Researcher: The target is cytochrome c from Cytophagales: MKKALLTLSLIAAVSFASTAQTSIPPKIQKLLQKNTCLACHNPDKKLVGPAYKDVMKEKKYKASEIVALIYKPNPKNWPGYPPMMAMPQVPKAEAEEIAKWITTLK

The starting minibinder is: GDNIEKILIKKILEAIEEIIEEAEKKVKKKASKGGSPKTPIIKYIIPEIKKIVKELKKKADEEATEEVAEEAANLAEAAKNLFYFVLDD

Backbone model:
């Protein structure tokens, strides 16, 4: 446990040195964390999955399409990335809020 | 420059490996107790992060650039977010 906490402190320092990015509204931040989205996605940067801004730039999805893809992802849409896992556990109201926010990204 | 960037990248990747190992231990322990709806998601993400670590080590050995260092930092953010998700589970 102590080693993991020291390692997290070092990782936090590296992340802190990164340049400022898109502000995520606090309610959306909590939904993204609760539903594991931030382990694979960031609004500005590629992580395991594409940046949300790249999703909007490349695909121009409507919110309803993003909600559908949360529950039934299509790996062919992003051949250079690992397939996104279907997320049936995400409550629909939360998926809709996340999707609406994603569509606001430029 | 190249030697310093390689050292930085390697240290970031080592930190990622340590965090992922801890996350893996915790998710295996949770799974042995019946798991949670989060357990399949966590188990899916861990190997993907490990794969990217391997790719970045290879890139750093071939040529350590600022771009490779940025990719490593981005992956460290992903590992941190996964670890916090595991702790909340």
């Amino acid at each position: 446990m102590k080693k993991a906490l020291l390692t997290l402190s070092l990782i936090a320092a590296v992340s802190f040195a990164s340049t400022a990015q898109t502000s995520i509204p606090p309610k959306i931040q909590k939904l993204l964390q609760k539903n594991t989205c931030l382990a694979c996605h960031n609004p500005d940067k590629k992580l395991v999955g594409p940046a949300y801004k790249d999703v909007m730039k490349e695909k121009k999805y409507k919110a309803s399409e993003i909600v559908a893809l949360i529950y039934k992802p299509n790996p062919k849409n992003w051949p250079g990335y690992p397939p996104m896992m279907a997320m049936p556990q995400v409550p629909k109201a939360e998926a809709e809020e996340i999707a609406k926010w994603i569509t606001t990204l430029k | 420059g190249d030697n310093i960037e390689k050292i930085l990248i390697k240290k970031i990747l080592e930190a990622i490996e340590e965090i992922i190992e801890e996350a893996e231990k915790k998710v295996k322990k949770k799974a042995s107790k019946g798991g949670s709806p989060k357990t399949p998601i966590i188990k899916y993400i861990i190997p993907e992060i490990k794969k990217i670590v391997k790719e970045l080590k290879k890139k750093a050995d071939e040529e350590a650039t600022e771009e490779v260092a940025e990719e490593a930092a981005n992956l460290a953010e992903a590992a941190k977010n996964l670890f916090y998700f595991v702790l909340d589970d």

Modeller: None of these binders has been made or tested; all structures and binding outcomes are predictions.

Researcher: What is the expected affinity change on mutating the binder's glutamate 48 to glutamine, alanine 76 to leucine and phenylalanine 83 to leucine?

Modeller: None to speak of, so the starting design remains the reference, the best so far on which each mutant is built. Gln48 rests against target Val48 and Pro82 as glutamate does. Leu76 keeps target Ile11 and adds Leu8, which binder position 83 releases.

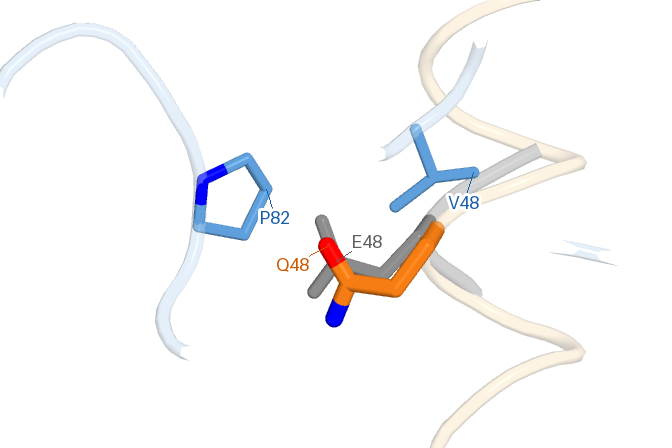
Glutamate 48 to glutamine, with the old side chain gray, the new one orange, and target Val48 and Pro82 blue. Throughout, dashed lines are the polar contacts of just the one model drawn; a bond that most other predictions lack is treated as absent in the text.

Researcher: Is the alanine 78 to leucine mutant worse at binding than the reference?

Modeller: Yes, it is predicted to be worse. Ala78, on the binder's third helix, just grazes target Ala39 and Leu47. With leucine, the binder cannot be placed reliably, perhaps because there is no room for a larger side chain.

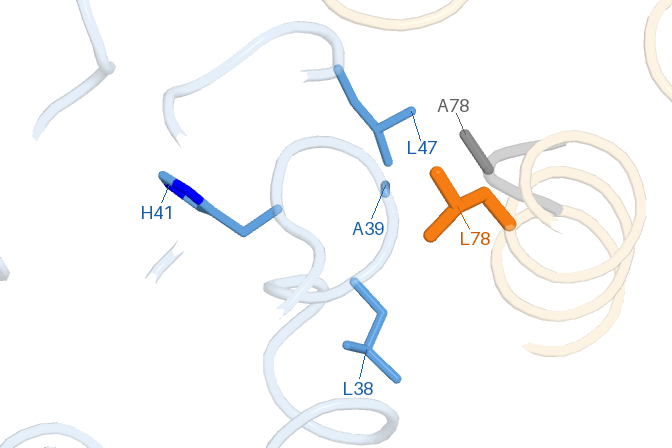
Alanine 78 to leucine, with target Leu38, Ala39, His41 and Leu47.

Researcher: Is binding preserved with alanine 15 to aspartate, isoleucine 41 to glycine and glutamate 48 to phenylalanine?

Modeller: Yes, predicted binding is essentially preserved. Gly41 gives up isoleucine's packing against target Thr36, Met85 and Gln89, while Phe48 keeps target Val48 and trades Pro82 for Pro83 and Met85. The binder shifts, and Asp15 meets target Ala4, Thr7 and Leu8 instead of Ile11. Gains may offset losses.

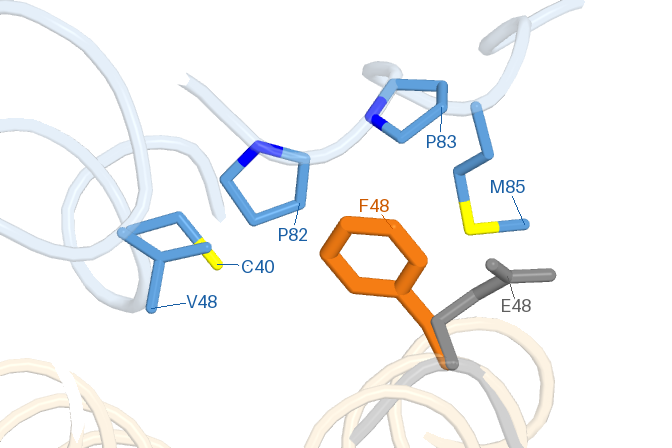
Glutamate 48 to phenylalanine, with the old binder overlaid on the new pose beside target Val48, Pro82, Pro83 and Met85.

Researcher: Does lysine 50 to arginine make it bind better?

Modeller: No, modelled binding stays about the same. Neither positively charged side chain holds a contact with the target from this spot on the second helix, although the pose moves.

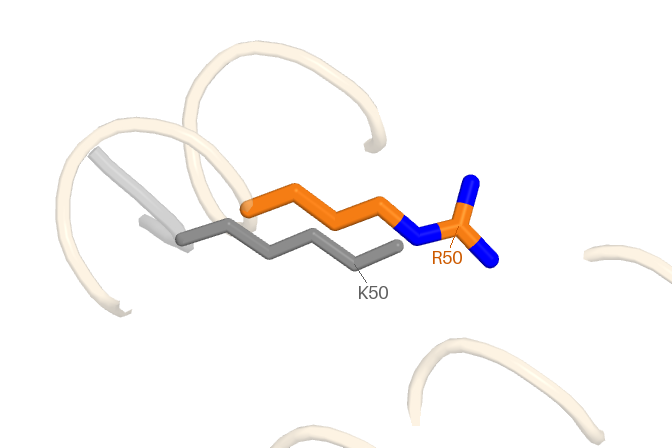
Lysine 50 to arginine, with no target residue near enough to draw.

Researcher: What affinity change is expected from lysine 38 to aspartate, tyrosine 44 to asparagine and asparagine 74 to glutamine?

Modeller: A decrease, with no dependable pose. In the reference, Tyr44 hydrogen-bonds to the backbone of target Pro83 and lies against Met85, binder Asn74 meets target Lys45, and binder Lys38 has no steady partner. Losing the tyrosine's ring and reach is a plausible cause, but the mutations cannot be separated.

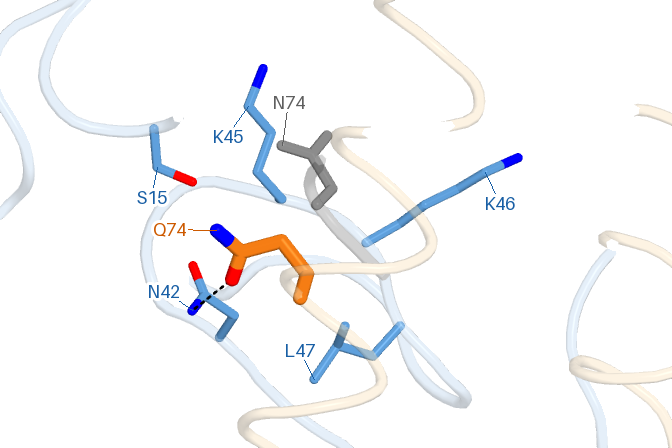
Asparagine 74 to glutamine, with target Asn42, Lys45 and Leu47.

Researcher: Is binding worse with isoleucine 19 to alanine, phenylalanine 83 to leucine and tyrosine 84 to tryptophan?

Modeller: No, the predictions are comparable. The smaller Ala19 keeps target Leu8 but loses Thr7 and Ile11. Leu83 moves from target Leu8 to Leu5, and Trp84 leaves Leu8 without finding a lasting partner. These contacts with the target's N-terminal stretch seem easy to give up.

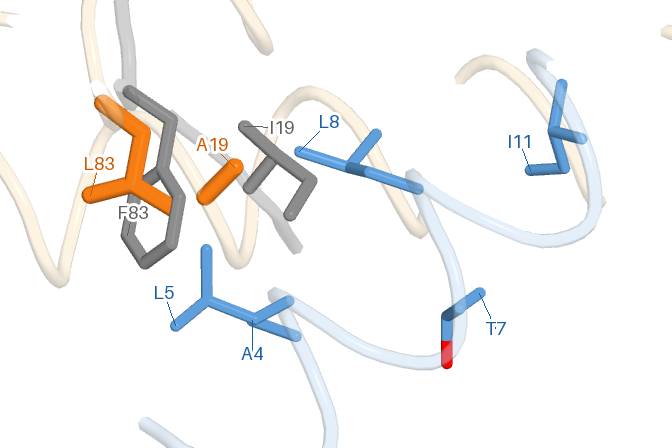
Isoleucine 19 to alanine and phenylalanine 83 to leucine, with target Leu5, Thr7, Leu8 and Ile11.

Researcher: Does binding survive isoleucine 41 to phenylalanine, alanine 76 to leucine and phenylalanine 83 to alanine?

Modeller: Yes, it is computed to be largely unchanged. In a shifted pose, Phe41 keeps target Thr36 and Met85, loses Gln89 and reaches Ala39, Cys40 and Met87. Binder positions 76 and 83 let go of target Ile11 and Leu8, respectively.

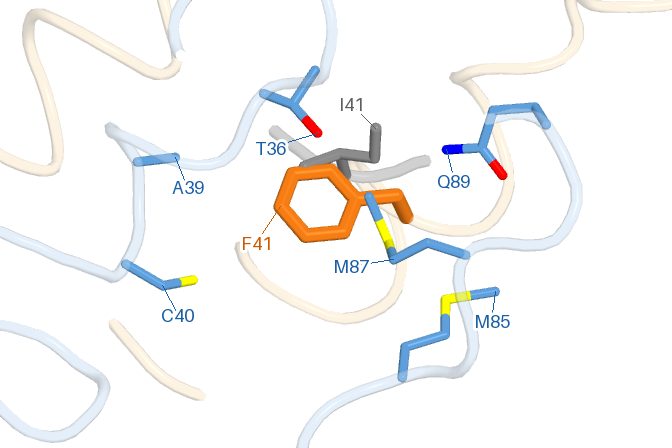
Isoleucine 41 to phenylalanine, with target Thr36, Ala39, Cys40, Met85 and Met87.

Researcher: Does alanine 15 to glycine improve binding?

Modeller: No, predicted binding stays about level. Removing this methyl group from the first helix ends its packing against target Ile11 and leaves only a brush with Thr7, suggesting that the packing contributes little.

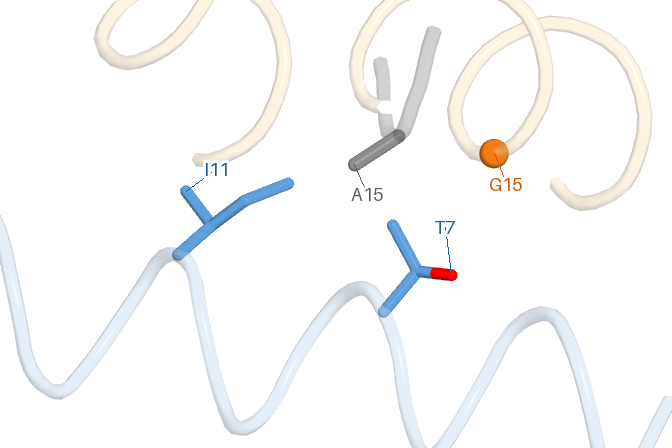
Alanine 15 to glycine, with target Thr7 and Ile11.

Researcher: What is the expected affinity change for glutamate 18 to alanine?

Modeller: Hardly any. Alanine cannot make glutamate's hydrogen bond to target Thr7, but that bond may be worth little where water can replace it.

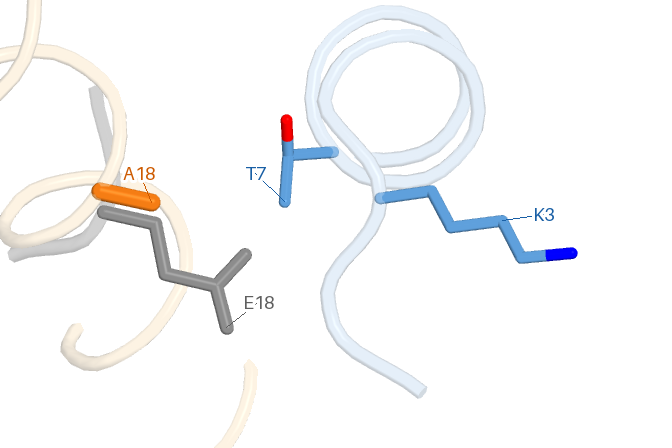
Glutamate 18 to alanine, with target Lys3 and Thr7.

Researcher: Is a mutant with alanine 78 to leucine, asparagine 81 to methionine and phenylalanine 85 to leucine worse than the reference?

Modeller: Yes, predicted binding is worse, and the pose is uncertain. In the reference, Asn81 hydrogen-bonds to the backbone of target Leu38, and Phe85 leans on target Thr36. Methionine lacks asparagine's bonding amide, but Leu78 is already harmful alone, so the other mutations cannot be judged.

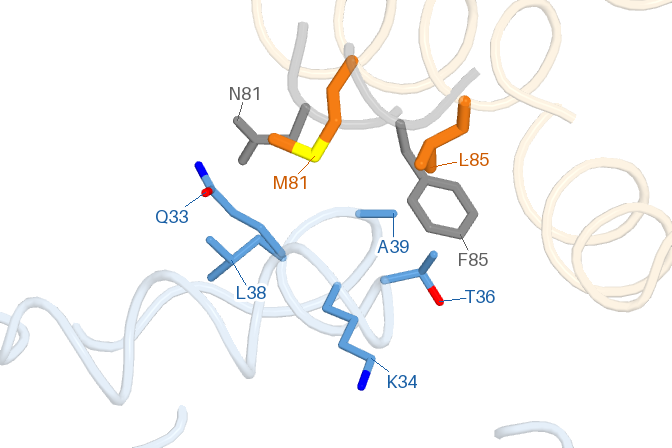
Asparagine 81 to methionine and phenylalanine 85 to leucine, with target Gln33, Thr36 and Leu38.

Researcher: Is binding preserved with alanine 78 to tyrosine?

Modeller: No, it is predicted to fall, again without a trustworthy pose. Both a branched and an aromatic replacement do badly, which suggests that close approach to target Ala39 and Leu47 needs a small residue.

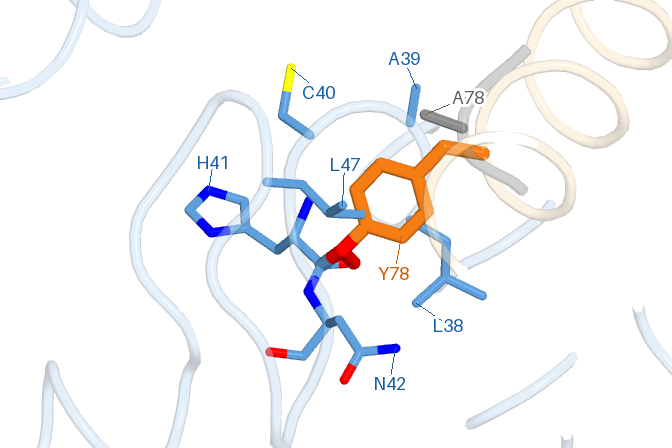
Alanine 78 to tyrosine, with target Leu38, Ala39 and Leu47.

Researcher: Does lysine 80 to methionine make it bind better?

Modeller: No, computed binding is about the same. The uncharged Met80 retains target Leu8 and adds Leu5, while the binder shifts and its first helix exchanges partners. The starting design is still the reference.

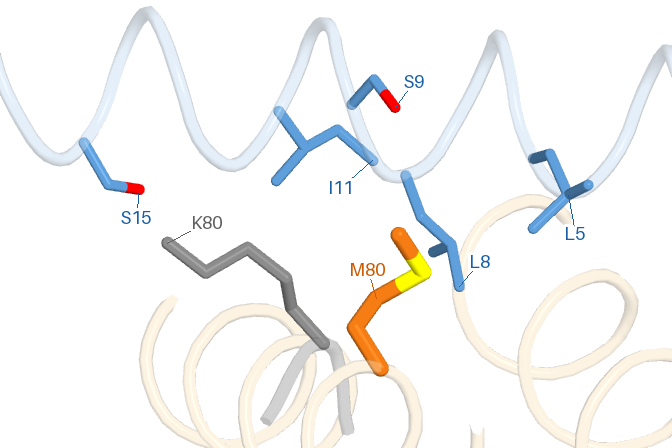
Lysine 80 to methionine, with target Leu5 and Leu8.

Researcher: What affinity change is expected for alanine 76 to tryptophan?

Modeller: A large increase, and this mutant becomes the reference. Local contacts do not explain it: Ala76 sits against target Ile11, whereas Trp76 only skims Leu8. The binder repositions, however, shedding first-helix contacts with target Thr7 and Ile11. Its Asn81 gains hydrogen bonds to target Thr36 and the backbones of Gln33 and Ala39. The bulky ring may favor this seating in a way that leucine, tried only in combinations, does not.

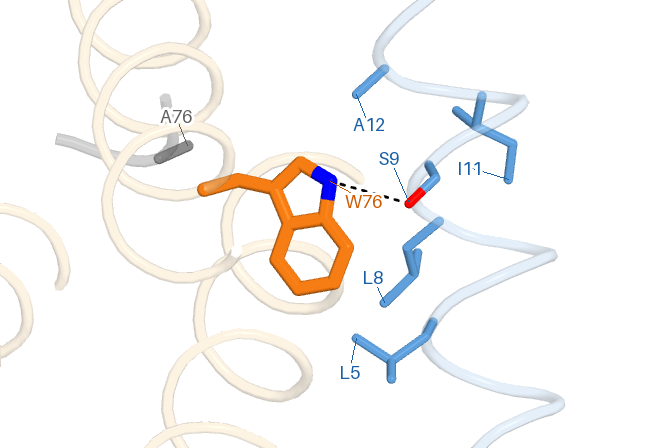
Alanine 76 to tryptophan, with target Leu8 and Ile11.

Researcher: Is binding worse than in this reference with lysine 11 to alanine, alanine 69 to glutamine and phenylalanine 85 to glutamine?

Modeller: Yes, it is modelled as worse. The Phe85 ring spans target Lys34, Asn35 and Thr36, while glutamine keeps only Thr36. Binder Asn81 also loses its new hydrogen bonds, and positions 11 and 69 make at most glancing contact before or after. Disruption around Asn81 may be responsible, though no single mutation can be blamed.

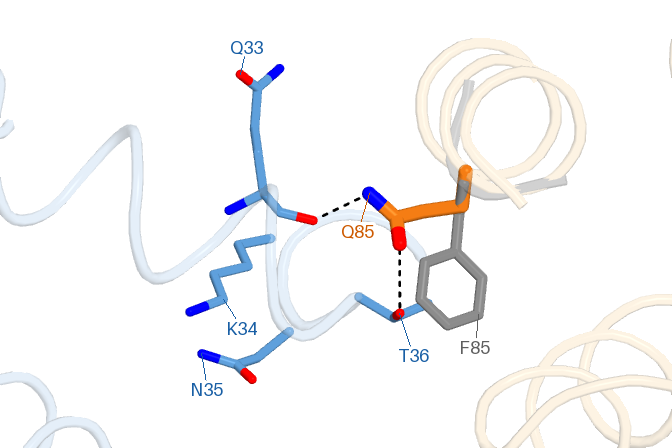
Phenylalanine 85 to glutamine, with target Lys34, Asn35 and Thr36.

Researcher: Is binding preserved with isoleucine 41 to glutamine?

Modeller: No, predicted binding is reduced. Ile41 nestles against target Met85, Met87 and Gln89. Glutamine keeps Met87 and hydrogen-bonds to Thr36, but the pose shifts and binder Glu70 loses its salt bridge to target Lys45. In this setting, a polar amide seems a poor exchange for hydrophobic packing on the methionines.

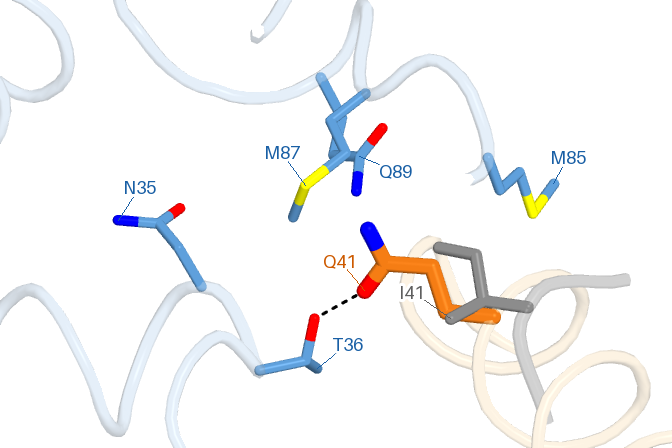
Isoleucine 41 to glutamine, with target Thr36, Met85, Met87 and Gln89.

Researcher: Does asparagine 74 to valine improve binding?

Modeller: Yes, predicted binding goes up, and Val74 joins Trp76 in the reference. Asparagine scarcely reaches target Lys45 and Leu47, whereas valine packs against both. Its nonpolar branches probably suit the leucine and the hydrocarbon stem of the lysine.

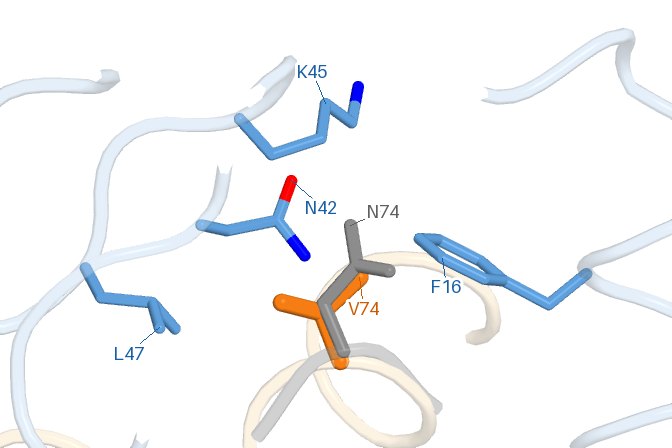
Asparagine 74 to valine, with target Asn42, Lys45 and Leu47.

Researcher: What is the expected affinity change for glutamate 48 to glutamine, isoleucine 49 to glutamine and isoleucine 52 to leucine?

Modeller: An increase, so all three are carried forward. Ile49 only brushes target Ala39, but Gln49 hydrogen-bonds to its backbone. Gln48 retains target Val48 and Pro82, Leu52 retains target Leu47 and Val48, and a shift brings binder Leu75 onto Leu47. The new hydrogen bond may help, but no mutant isolates it.

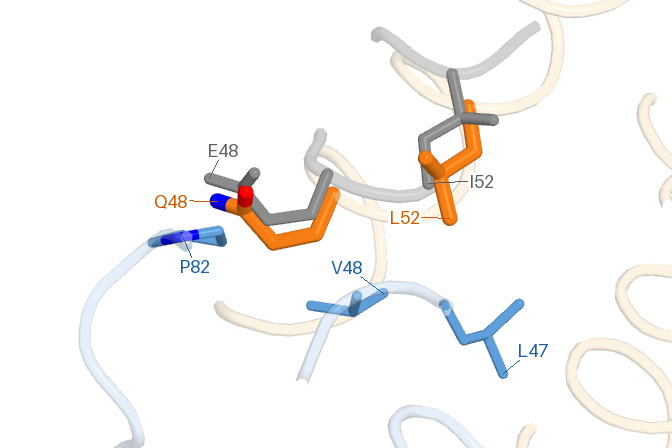
Glutamate 48 to glutamine and isoleucine 52 to leucine, with target Leu47, Val48 and Pro82.

Researcher: Is binding worse with isoleucine 41 to glutamine, glutamate 70 to aspartate and phenylalanine 85 to alanine?

Modeller: No, the predictions are comparable, and the reference stays. Gln41 loosens the packing on target Met85, Met87 and Gln89, the shorter Asp70 loses the salt bridge to target Lys45, and Ala85 keeps only target Thr36. The contacts do not explain why these losses are tolerated.

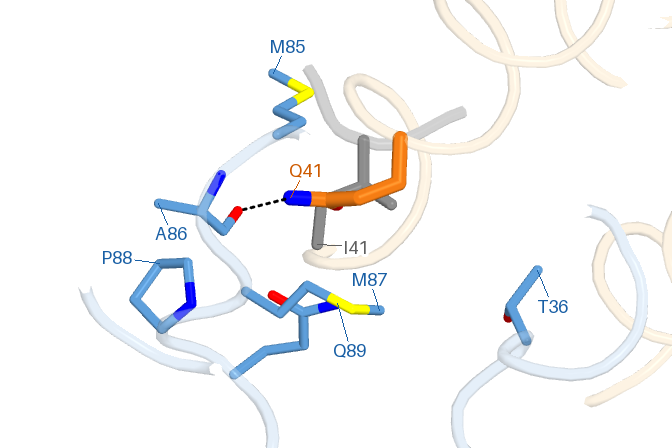
Isoleucine 41 to glutamine, with target Met85, Met87 and Gln89.

Researcher: Which design is best overall?

Modeller: The one combining glutamate 48 to glutamine, isoleucine 49 to glutamine, isoleucine 52 to leucine, asparagine 74 to valine and alanine 76 to tryptophan. It is predicted to bind far better than the start, with a confidently modelled interface: GDNIEKILIKKILEAIEEIIEEAEKKVKKKASKGGSPKTPIIKYIIPQQKKLVKELKKKADEEATEEVAEEAAVLWEAAKNLFYFVLDD

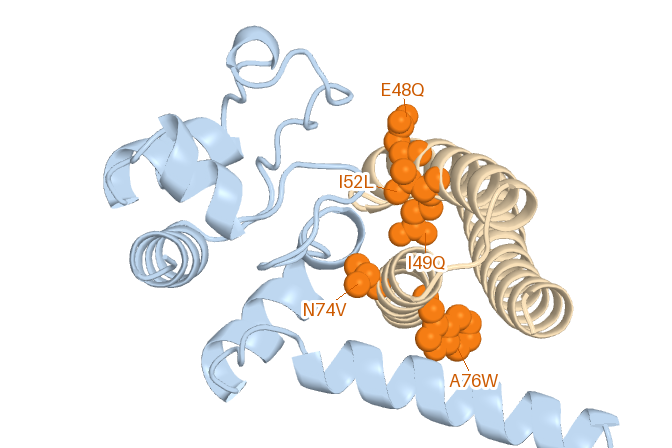
The final complex, with the target pale blue, the binder pale orange and the mutated side chains as orange spheres.

Researcher: What does this target want from a binder?

Modeller: The predictions favor an interface carried by the binder's second and third helices. Nonpolar Leu52, Val74 and Leu75 gather around target Leu47, Ile45 covers target Ala39 and Cys40, and Ile41 and Tyr44 meet target Met85. Polar groups reach the target's backbone: Tyr44 bonds to Pro83, Gln49 to Ala39, and Asn81 to Gln33 and Ala39. The clearest individual gains come from a compact hydrophobic valine at binder position 74 and a bulky tryptophan at 76, the latter apparently acting indirectly.

They also favor keeping binder position 78 small, avoiding leucine and tyrosine there. Replacing Tyr44 or Asn81 looks risky, on evidence from combined mutations only. Ile41 and Phe85 are reasonable to keep, though their value seems to depend on context. Adjusting contacts with the target's N-terminal stretch brings little predicted benefit in itself.